# Nanobody variants against a DUF397 domain-containing protein from Natrialbaceae

Target sequence: MSQSRTQRVRGRSPPDREDGWQVTTVPRRTTNDSGAAVCAVTGATVPLEETHYFVTLRKPTPGRHQPPEFDHLVVAEGALGELDEWLEDD

Starting nanobody, numbered sequentially rather than by an antibody scheme: EVQLLESGGGEVQPGGSLRLSCAASGFTMDGKVMMWYRQAPGKQREWVSTIEDPFYIDYAESVKGRFTISRDNAKNTLYLQMSSLRAEDTAVYYCARYDLMRKEDDVWGQGTLVTVKP

Predicted complex (target, then binder):
Amino acid sequence: MSQSRTQRVRGRSPPDREDGWQVTTVPRRTTNDSGAAVCAVTGATVPLEETHYFVTLRKPTPGRHQPPEFDHLVVAEGALGELDEWLEDD
Amino acid sequence: EVQLLESGGGEVQPGGSLRLSCAASGFTMDGKVMMWYRQAPGKQREWVSTIEDPFYIDYAESVKGRFTISRDNAKNTLYLQMSSLRAEDTAVYYCARYDLMRKEDDVWGQGTLVTVKP
Repeated sequence: MSQSRTQRVRGRSPPDREDGWQVTTVPRRTTNDSGAAVCAVTGATVPLEETHYFVTLRKPTPGRHQPPEFDHLVVAEGALGELDEWLEDD
Repeated sequence: EVQLLESGGGEVQPGGSLRLSCAASGFTMDGKVMMWYRQAPGKQREWVSTIEDPFYIDYAESVKGRFTISRDNAKNTLYLQMSSLRAEDTAVYYCARYDLMRKEDDVWGQGTLVTVKP
């Protein structure tokens, strides 16, 4: 998937959780023996041993005395093109 | 075996500079969330800086503008460039890898001592 699409989604917020979370990275993963996850965009089951995107999220902490909070979501390989529309506008 | 090894600590005068290194082995640092922490004698360990990828970097308020975190993925090494050092920066500095699945630091280095002489 194009790096320009990945750059477009950085800083955007997922609609499925509280305010303050922002996308930071969208790395492609190929193999993981750890089971399955639900694609955040489509709701489909994604076997983690197959190619998928592991979208990293960050939420800053008040006062900047602690590291930011981190979370993630999984996006099926075929759903990456739909991620842009799924995310909230800047 | 997964390991982190810090180096570059030493004594420096106030206003001086040091660069700390953290060499990783047993895993690829590229794409990982990496941290610097420090612990002064008799105090709790405190967060210093986070690097998530080459595009996202964050600092504790106490070091912002004086410290720069970076990494060289070809050398599998994390750095902390410290400038304008002050007595309160005296501490053992630790690097750590943050585990996104467990939401905790899961690999720690042994630490490297930085002493800023009065």

Every structure and effect on binding described here is computed, not measured.

## 1. V33N + L100G

The starting nanobody is the first reference. Its Val33, in CDR1, rests on the target's Phe70, while Leu100, in CDR3, lies against Phe54, Thr56 and Phe70. The variant is inferior by the score and has no reliable docked position. Both changes remove hydrophobic surface from an aromatic patch, a likely cost that cannot be assigned to either alone.

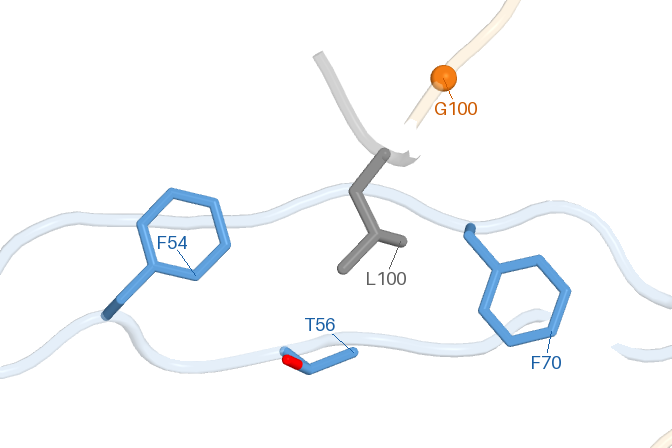
L100G laid onto the reference pose, with the old side chain in gray, the new residue in orange and target Phe54, Thr56 and Phe70 in blue. In every panel, a dashed line is a polar contact in that particular model; only those that persist from model to model count as bonds in the text.

## 2. E52D + Y56F

In CDR2, Glu52 hydrogen-bonds to target Thr24 and touches target Thr56, and Tyr56 leans on target Thr24 and Arg58. Together the changes are predicted to impair binding. The complex is too uncertain to show new contacts. Both changes are conservative, but the shorter acid may reach less well, or the tyrosine hydroxyl may be missed.

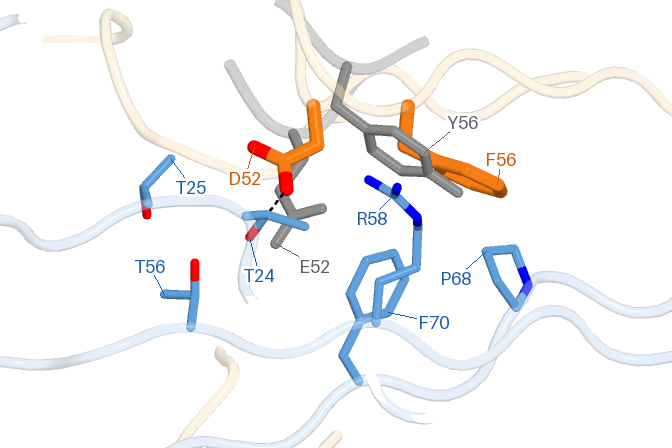
E52D + Y56F with target Thr24, Thr25, Thr56, Arg58, Pro68 and Phe70.

## 3. V33W + L100W

Tryptophan replaces the binder's Val33 and Leu100, which share target Phe70, with the leucine also reaching Phe54 and Thr56. This is expected to hurt. No trustworthy placement emerges. The new side chains remain hydrophobic, so the likelier problem is that one or both indole rings are too bulky.

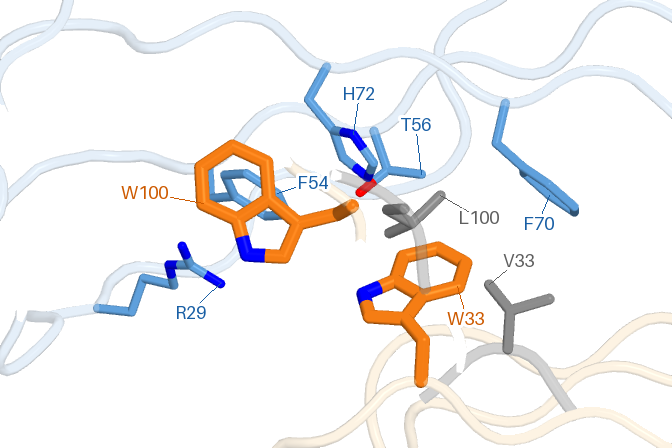
V33W + L100W with target Arg29, Phe54, Thr56, Phe70 and His72.

## 4. Y98Q + M101Q

In CDR3, Tyr98 meets target Phe70, and Met101 lies against target Phe54 and His72. With glutamine at both positions, the variant is inferior by the score, and its docking is uncertain. A polar amide is costly to bury without a hydrogen-bond partner and probably covers these rings less well.

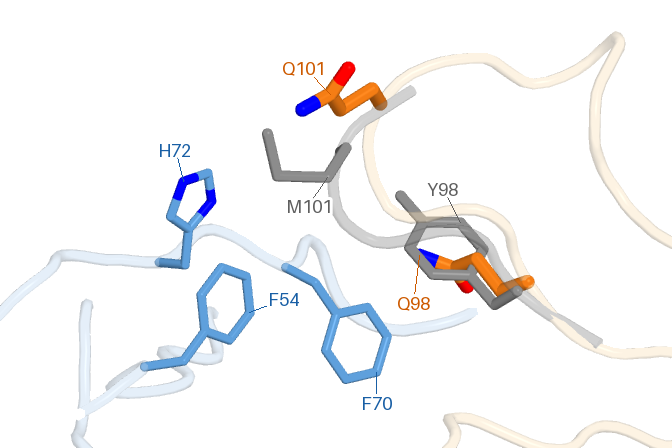
Y98Q + M101Q laid onto the reference pose, with target Phe54, Phe70 and His72.

## 5. E52G

This change removes the binder side chain that hydrogen-bonds to target Thr24 and touches target Thr56. It is predicted to impair binding, and the nanobody cannot be placed with confidence. Glycine presumably leaves a gap against the target's strands and may also loosen CDR2.

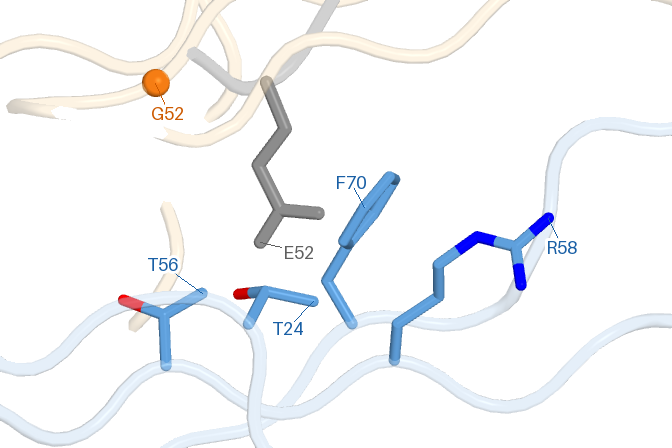
E52G with target Thr24, Thr56, Arg58 and Phe70.

## 6. V33K + M101V

The binder's Val33 sits on target Phe70, and its Met101 reaches Phe54 and His72. The pair of changes is expected to hurt. There is no dependable model of the new contacts. Lysine would bring a charge into a nonpolar spot, and valine lacks methionine's reach, so either could be responsible.

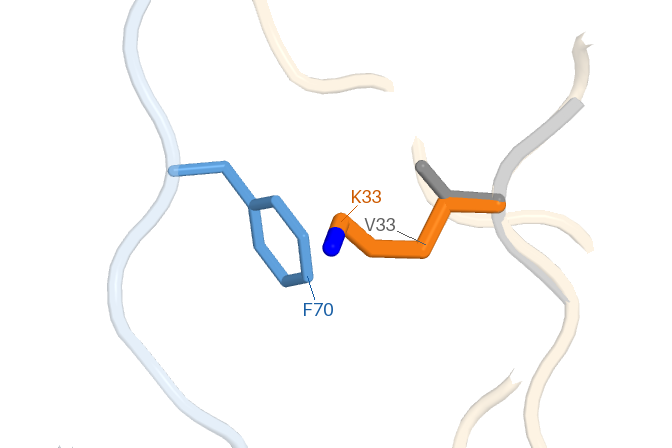
V33K laid onto the reference pose, with target Phe70.

## 7. E52F

An aromatic ring replaces the binder's Glu52, which contacts target Thr24 and Thr56. By the score, the variant is inferior, and its position on the target is unresolved. Phenylalanine cannot keep the hydrogen bond, and its broad, rigid ring may fit too poorly to compensate through packing.

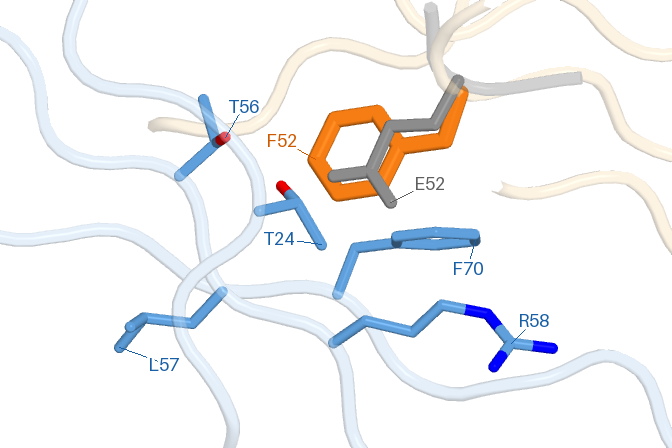
E52F with target Thr24, Thr56, Leu57, Arg58 and Phe70.

## 8. Y56K

The binder's Tyr56 lies against target Thr24 and Arg58. Lysine here is predicted to impair binding, so the starting design remains the reference. No reliable complex is available to inspect, but repulsion between the new positive charge and Arg58 is a plausible cause.

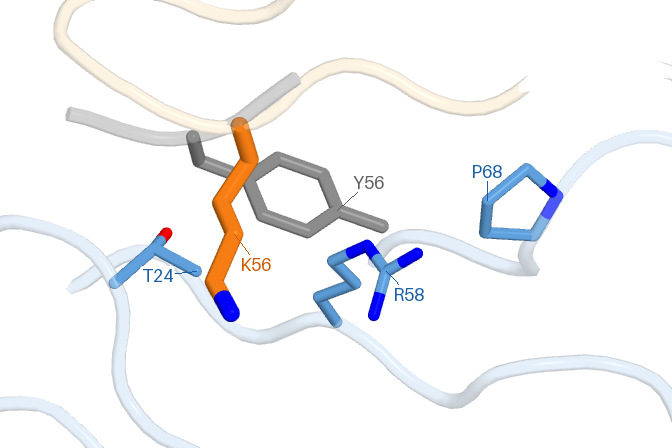
Y56K with target Thr24, Arg58 and Pro68.

## 9. V33I

The binder's Val33, in contact with target Phe70, grows by one carbon. The variant is far superior by the score and becomes the reference. Ile33 still rests on Phe70, and contacts appear elsewhere: binder Tyr56 reaches target Arg10, and binder Leu100 reaches target Asp71. The extra carbon probably fills space beside the ring, letting the surrounding interface sit more snugly.

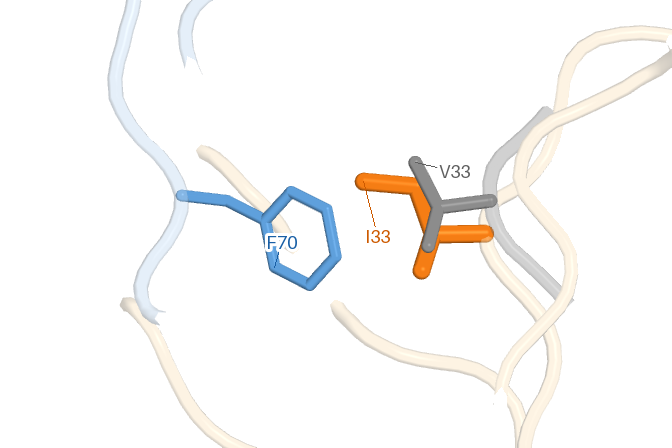
V33I with target Phe70.

## 10. Y56T

In the new reference, binder Tyr56 touches target Arg10, Thr24 and Arg58 and hydrogen-bonds to the Thr24 backbone. Threonine is predicted to improve binding, and the change is carried forward with V33I. The binder's Thr56 stays against Thr24 and forms a hydrogen bond with Arg10. A compact polar side chain seems to suit this polar surface better than a large ring, even though it covers less of it.

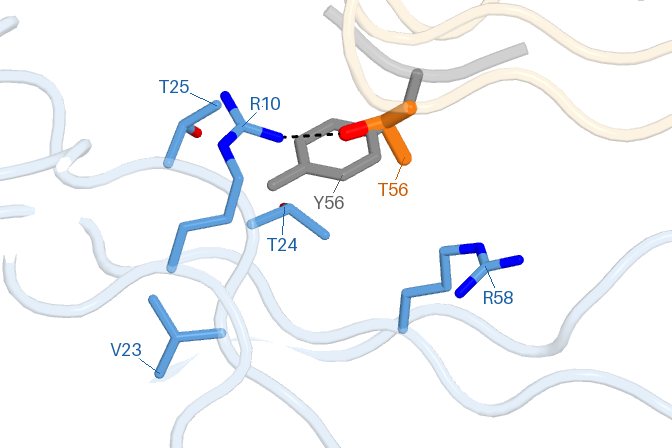
Y56T with target Arg10, Val23, Thr24, Thr25 and Arg58.

## 11. I33V + E52Y

The binder's Ile33 rests on target Phe70, and its Glu52 now hydrogen-bonds to target Thr24, Thr25 and Thr56. Changing both is expected to hurt badly. The variant has no convincing docked arrangement. Returning to valine undoes the change favored in variant 9, and tyrosine may crowd position 52 as phenylalanine seems to. Their shares of the loss cannot be separated.

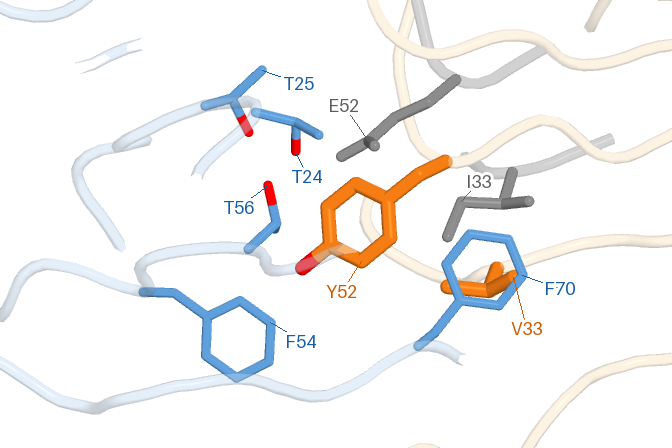
I33V + E52Y with target Thr24, Thr25, Phe54, Thr56 and Phe70.

## 12. T56H + K103I

The binder's Thr56 hydrogen-bonds to target Arg10 and touches Thr24, while Lys103, in CDR3, lies against target Asp71 in a salt bridge. The variant is far inferior by the score, and its placement is too doubtful to interpret. Isoleucine cannot pair with an acid, and histidine may fit poorly where threonine sits, so either or both may contribute.

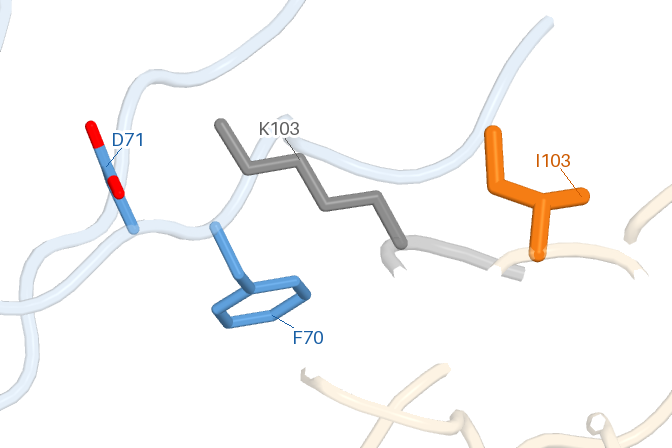
K103I laid onto the reference pose, with target Phe70 and Asp71.

## 13. E52D

The binder's Glu52, hydrogen-bonded to target Thr24, Thr25 and Thr56, is shortened by one carbon. This is predicted to impair binding. Asp52 keeps only the bond to Thr24. Since the charge is unchanged, the loss probably comes from reach: aspartate appears too short to span the threonine cluster.

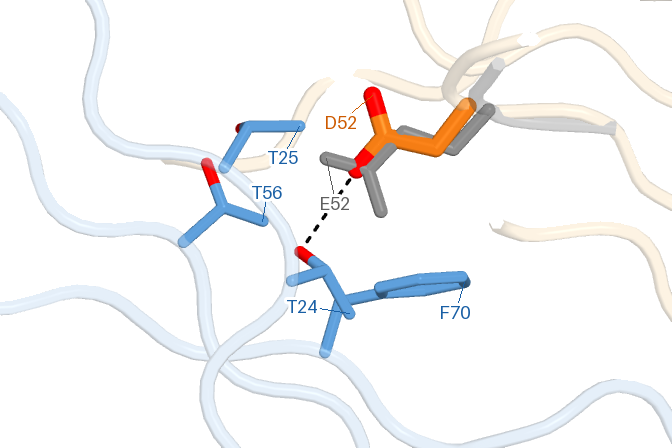
E52D with target Thr24, Thr25, Thr56 and Phe70.

## 14. L100Y

The binder's Leu100 fits against target Phe54, Phe70 and Asp71. Tyrosine in its place is expected to hurt. Tyr100 keeps those partners and adds target Thr56, but packing is lost elsewhere: binder Phe55 on target Arg10, binder Met101 on target Phe54, and binder Lys103 on target Asp71. The larger ring seems to gain its contact by easing other parts of the interface apart.

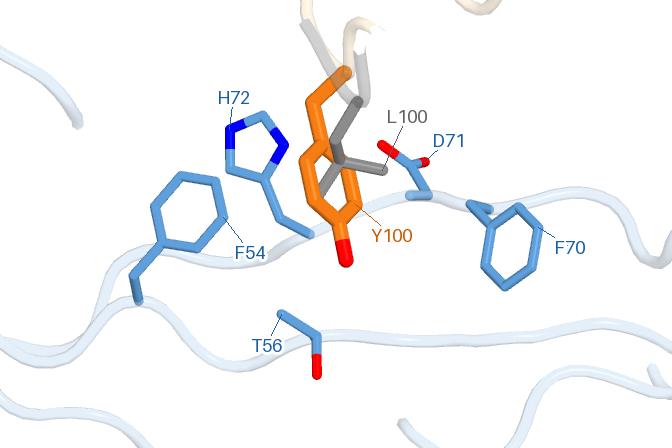
L100Y with target Phe54, Thr56, Phe70, Asp71 and His72.

## 15. K103V

Valine replaces the binder's Lys103, the salt-bridge partner of target Asp71. The change is predicted to impair binding severely. The nanobody docks differently, with Val103 against target Arg5, Arg28 and Tyr53. This suggests that the charge pair helps hold the original orientation, and that losing it could also account for much of the result in variant 12.

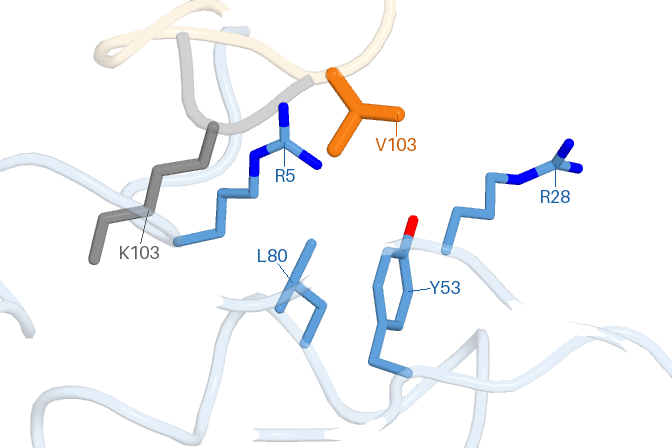
K103V with the reference binder laid onto the new pose, beside target Arg5, Arg28, Tyr53 and Leu80.

## 16. E52L + F55Q

In CDR2, Glu52 hydrogen-bonds to target Thr24, Thr25 and Thr56, and Phe55 leans on target Arg10. The variant is superior by the score, and both changes join the reference. Leu52 nestles against the same threonines, while Gln55 keeps the contact with Arg10 and adds a hydrogen bond to it.

Threonine offers a methyl group as well as a hydroxyl, so a medium-sized aliphatic side chain can plausibly replace a polar partner. Glutamine's amide, in turn, can accept a hydrogen bond from arginine. Neither change is tested alone, so the gain belongs to the pair.

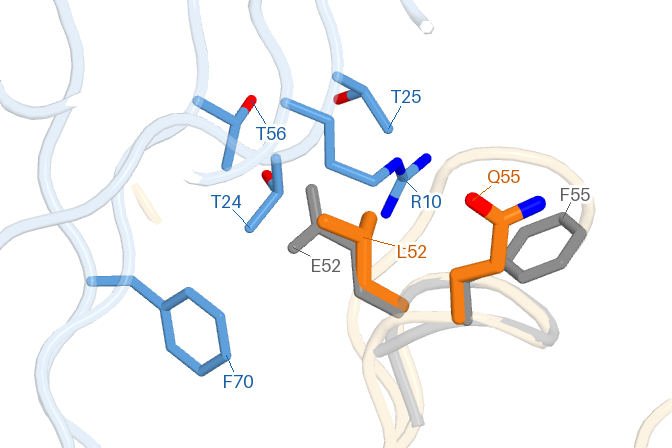
E52L + F55Q with target Arg10, Thr24, Thr25, Thr56 and Phe70.

## 17. Q55E

The binder's Gln55 touches and hydrogen-bonds to target Arg10. With glutamate, the variant is about level by the score, and the reference keeps glutamine. Glu55 stays against Arg10 and forms a salt bridge with it. The added attraction may be offset by the cost of stripping water from a charged group.

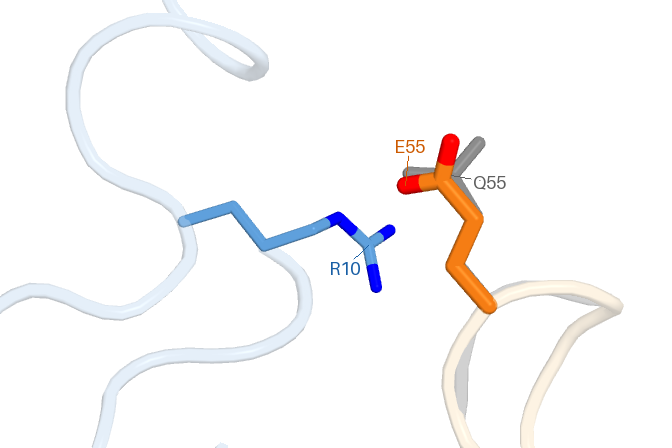
Q55E with target Arg10.

## 18. L100W

The binder's Leu100, against target Phe54, Phe70 and Asp71, becomes tryptophan, this time as a single change. It is expected to hurt greatly, and the reference stands. The nanobody shifts, leaving Trp100 on target Phe54 and His72 and away from Phe70. Binder Met101 loses Phe54 and His72, and framework Trp47 loses target Arg64. The indole appears too large for leucine's place and takes over methionine's partners instead.

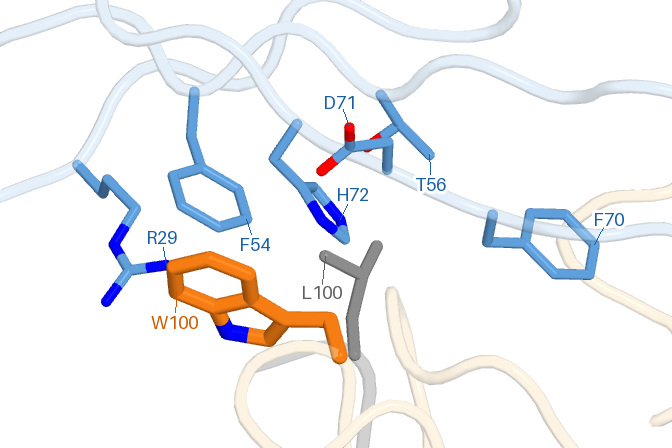
L100W with target Arg29, Phe54, Thr56, Phe70, Asp71 and His72.

## The resulting design

The best design overall is variant 16, which carries V33I + E52L + F55Q + Y56T. It is far superior to the start by the score, and its interface is predicted with confidence.

Final sequence: EVQLLESGGGEVQPGGSLRLSCAASGFTMDGKIMMWYRQAPGKQREWVSTILDPQTIDYAESVKGRFTISRDNAKNTLYLQMSSLRAEDTAVYYCARYDLMRKEDDVWGQGTLVTVKP

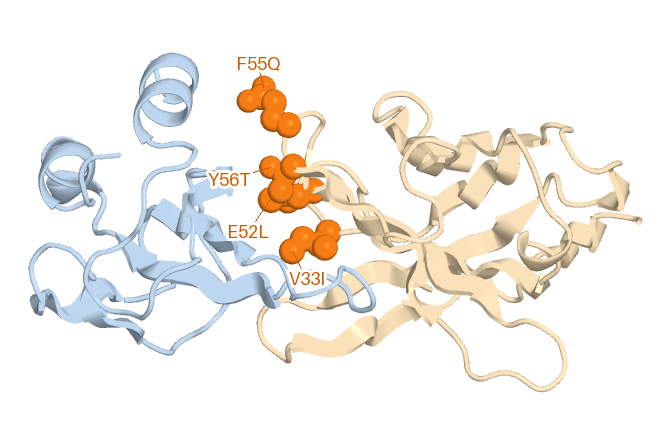
The whole final complex, with the target in pale blue, the binder in pale orange and the side chains that differ from the start as orange spheres.

## What this target wants from a binder

The predictions favor closely fitted hydrophobic side chains over the target's strand residues Phe54, Phe70 and His72. The binder's Ile33, Thr50, Tyr98 and Leu100 gather around Phe70, and Met101 covers Phe54 and His72. Size matters: isoleucine is much preferred to valine at 33, and leucine is preferred to larger aromatics at 100. Next to this patch, the predictions favor lysine at 103, paired with target Asp71.

In CDR2, the favored combination is Leu52 against the target's threonines, with glutamine or glutamate at 55 and a small, polar threonine at 56 facing target Arg10. In the final model, binder Asp53 also pairs with Arg10, and binder Asp58 with target Arg58 and Arg64. The binder's Met35, Trp47 and Glu61 backbone hold the target loop from Arg64 to Pro68. These supporting positions are never varied, so their importance is inferred from contacts alone.

The predictions disfavor glycine, aspartate or an aromatic ring at 52, lysine at 56, tyrosine or tryptophan at 100, and an aliphatic replacement for Lys103. Polar or charged residues over the aromatic patch also fare poorly, though that evidence comes only from paired changes. Overall, they favor side chains that fill their own space without displacing their neighbors.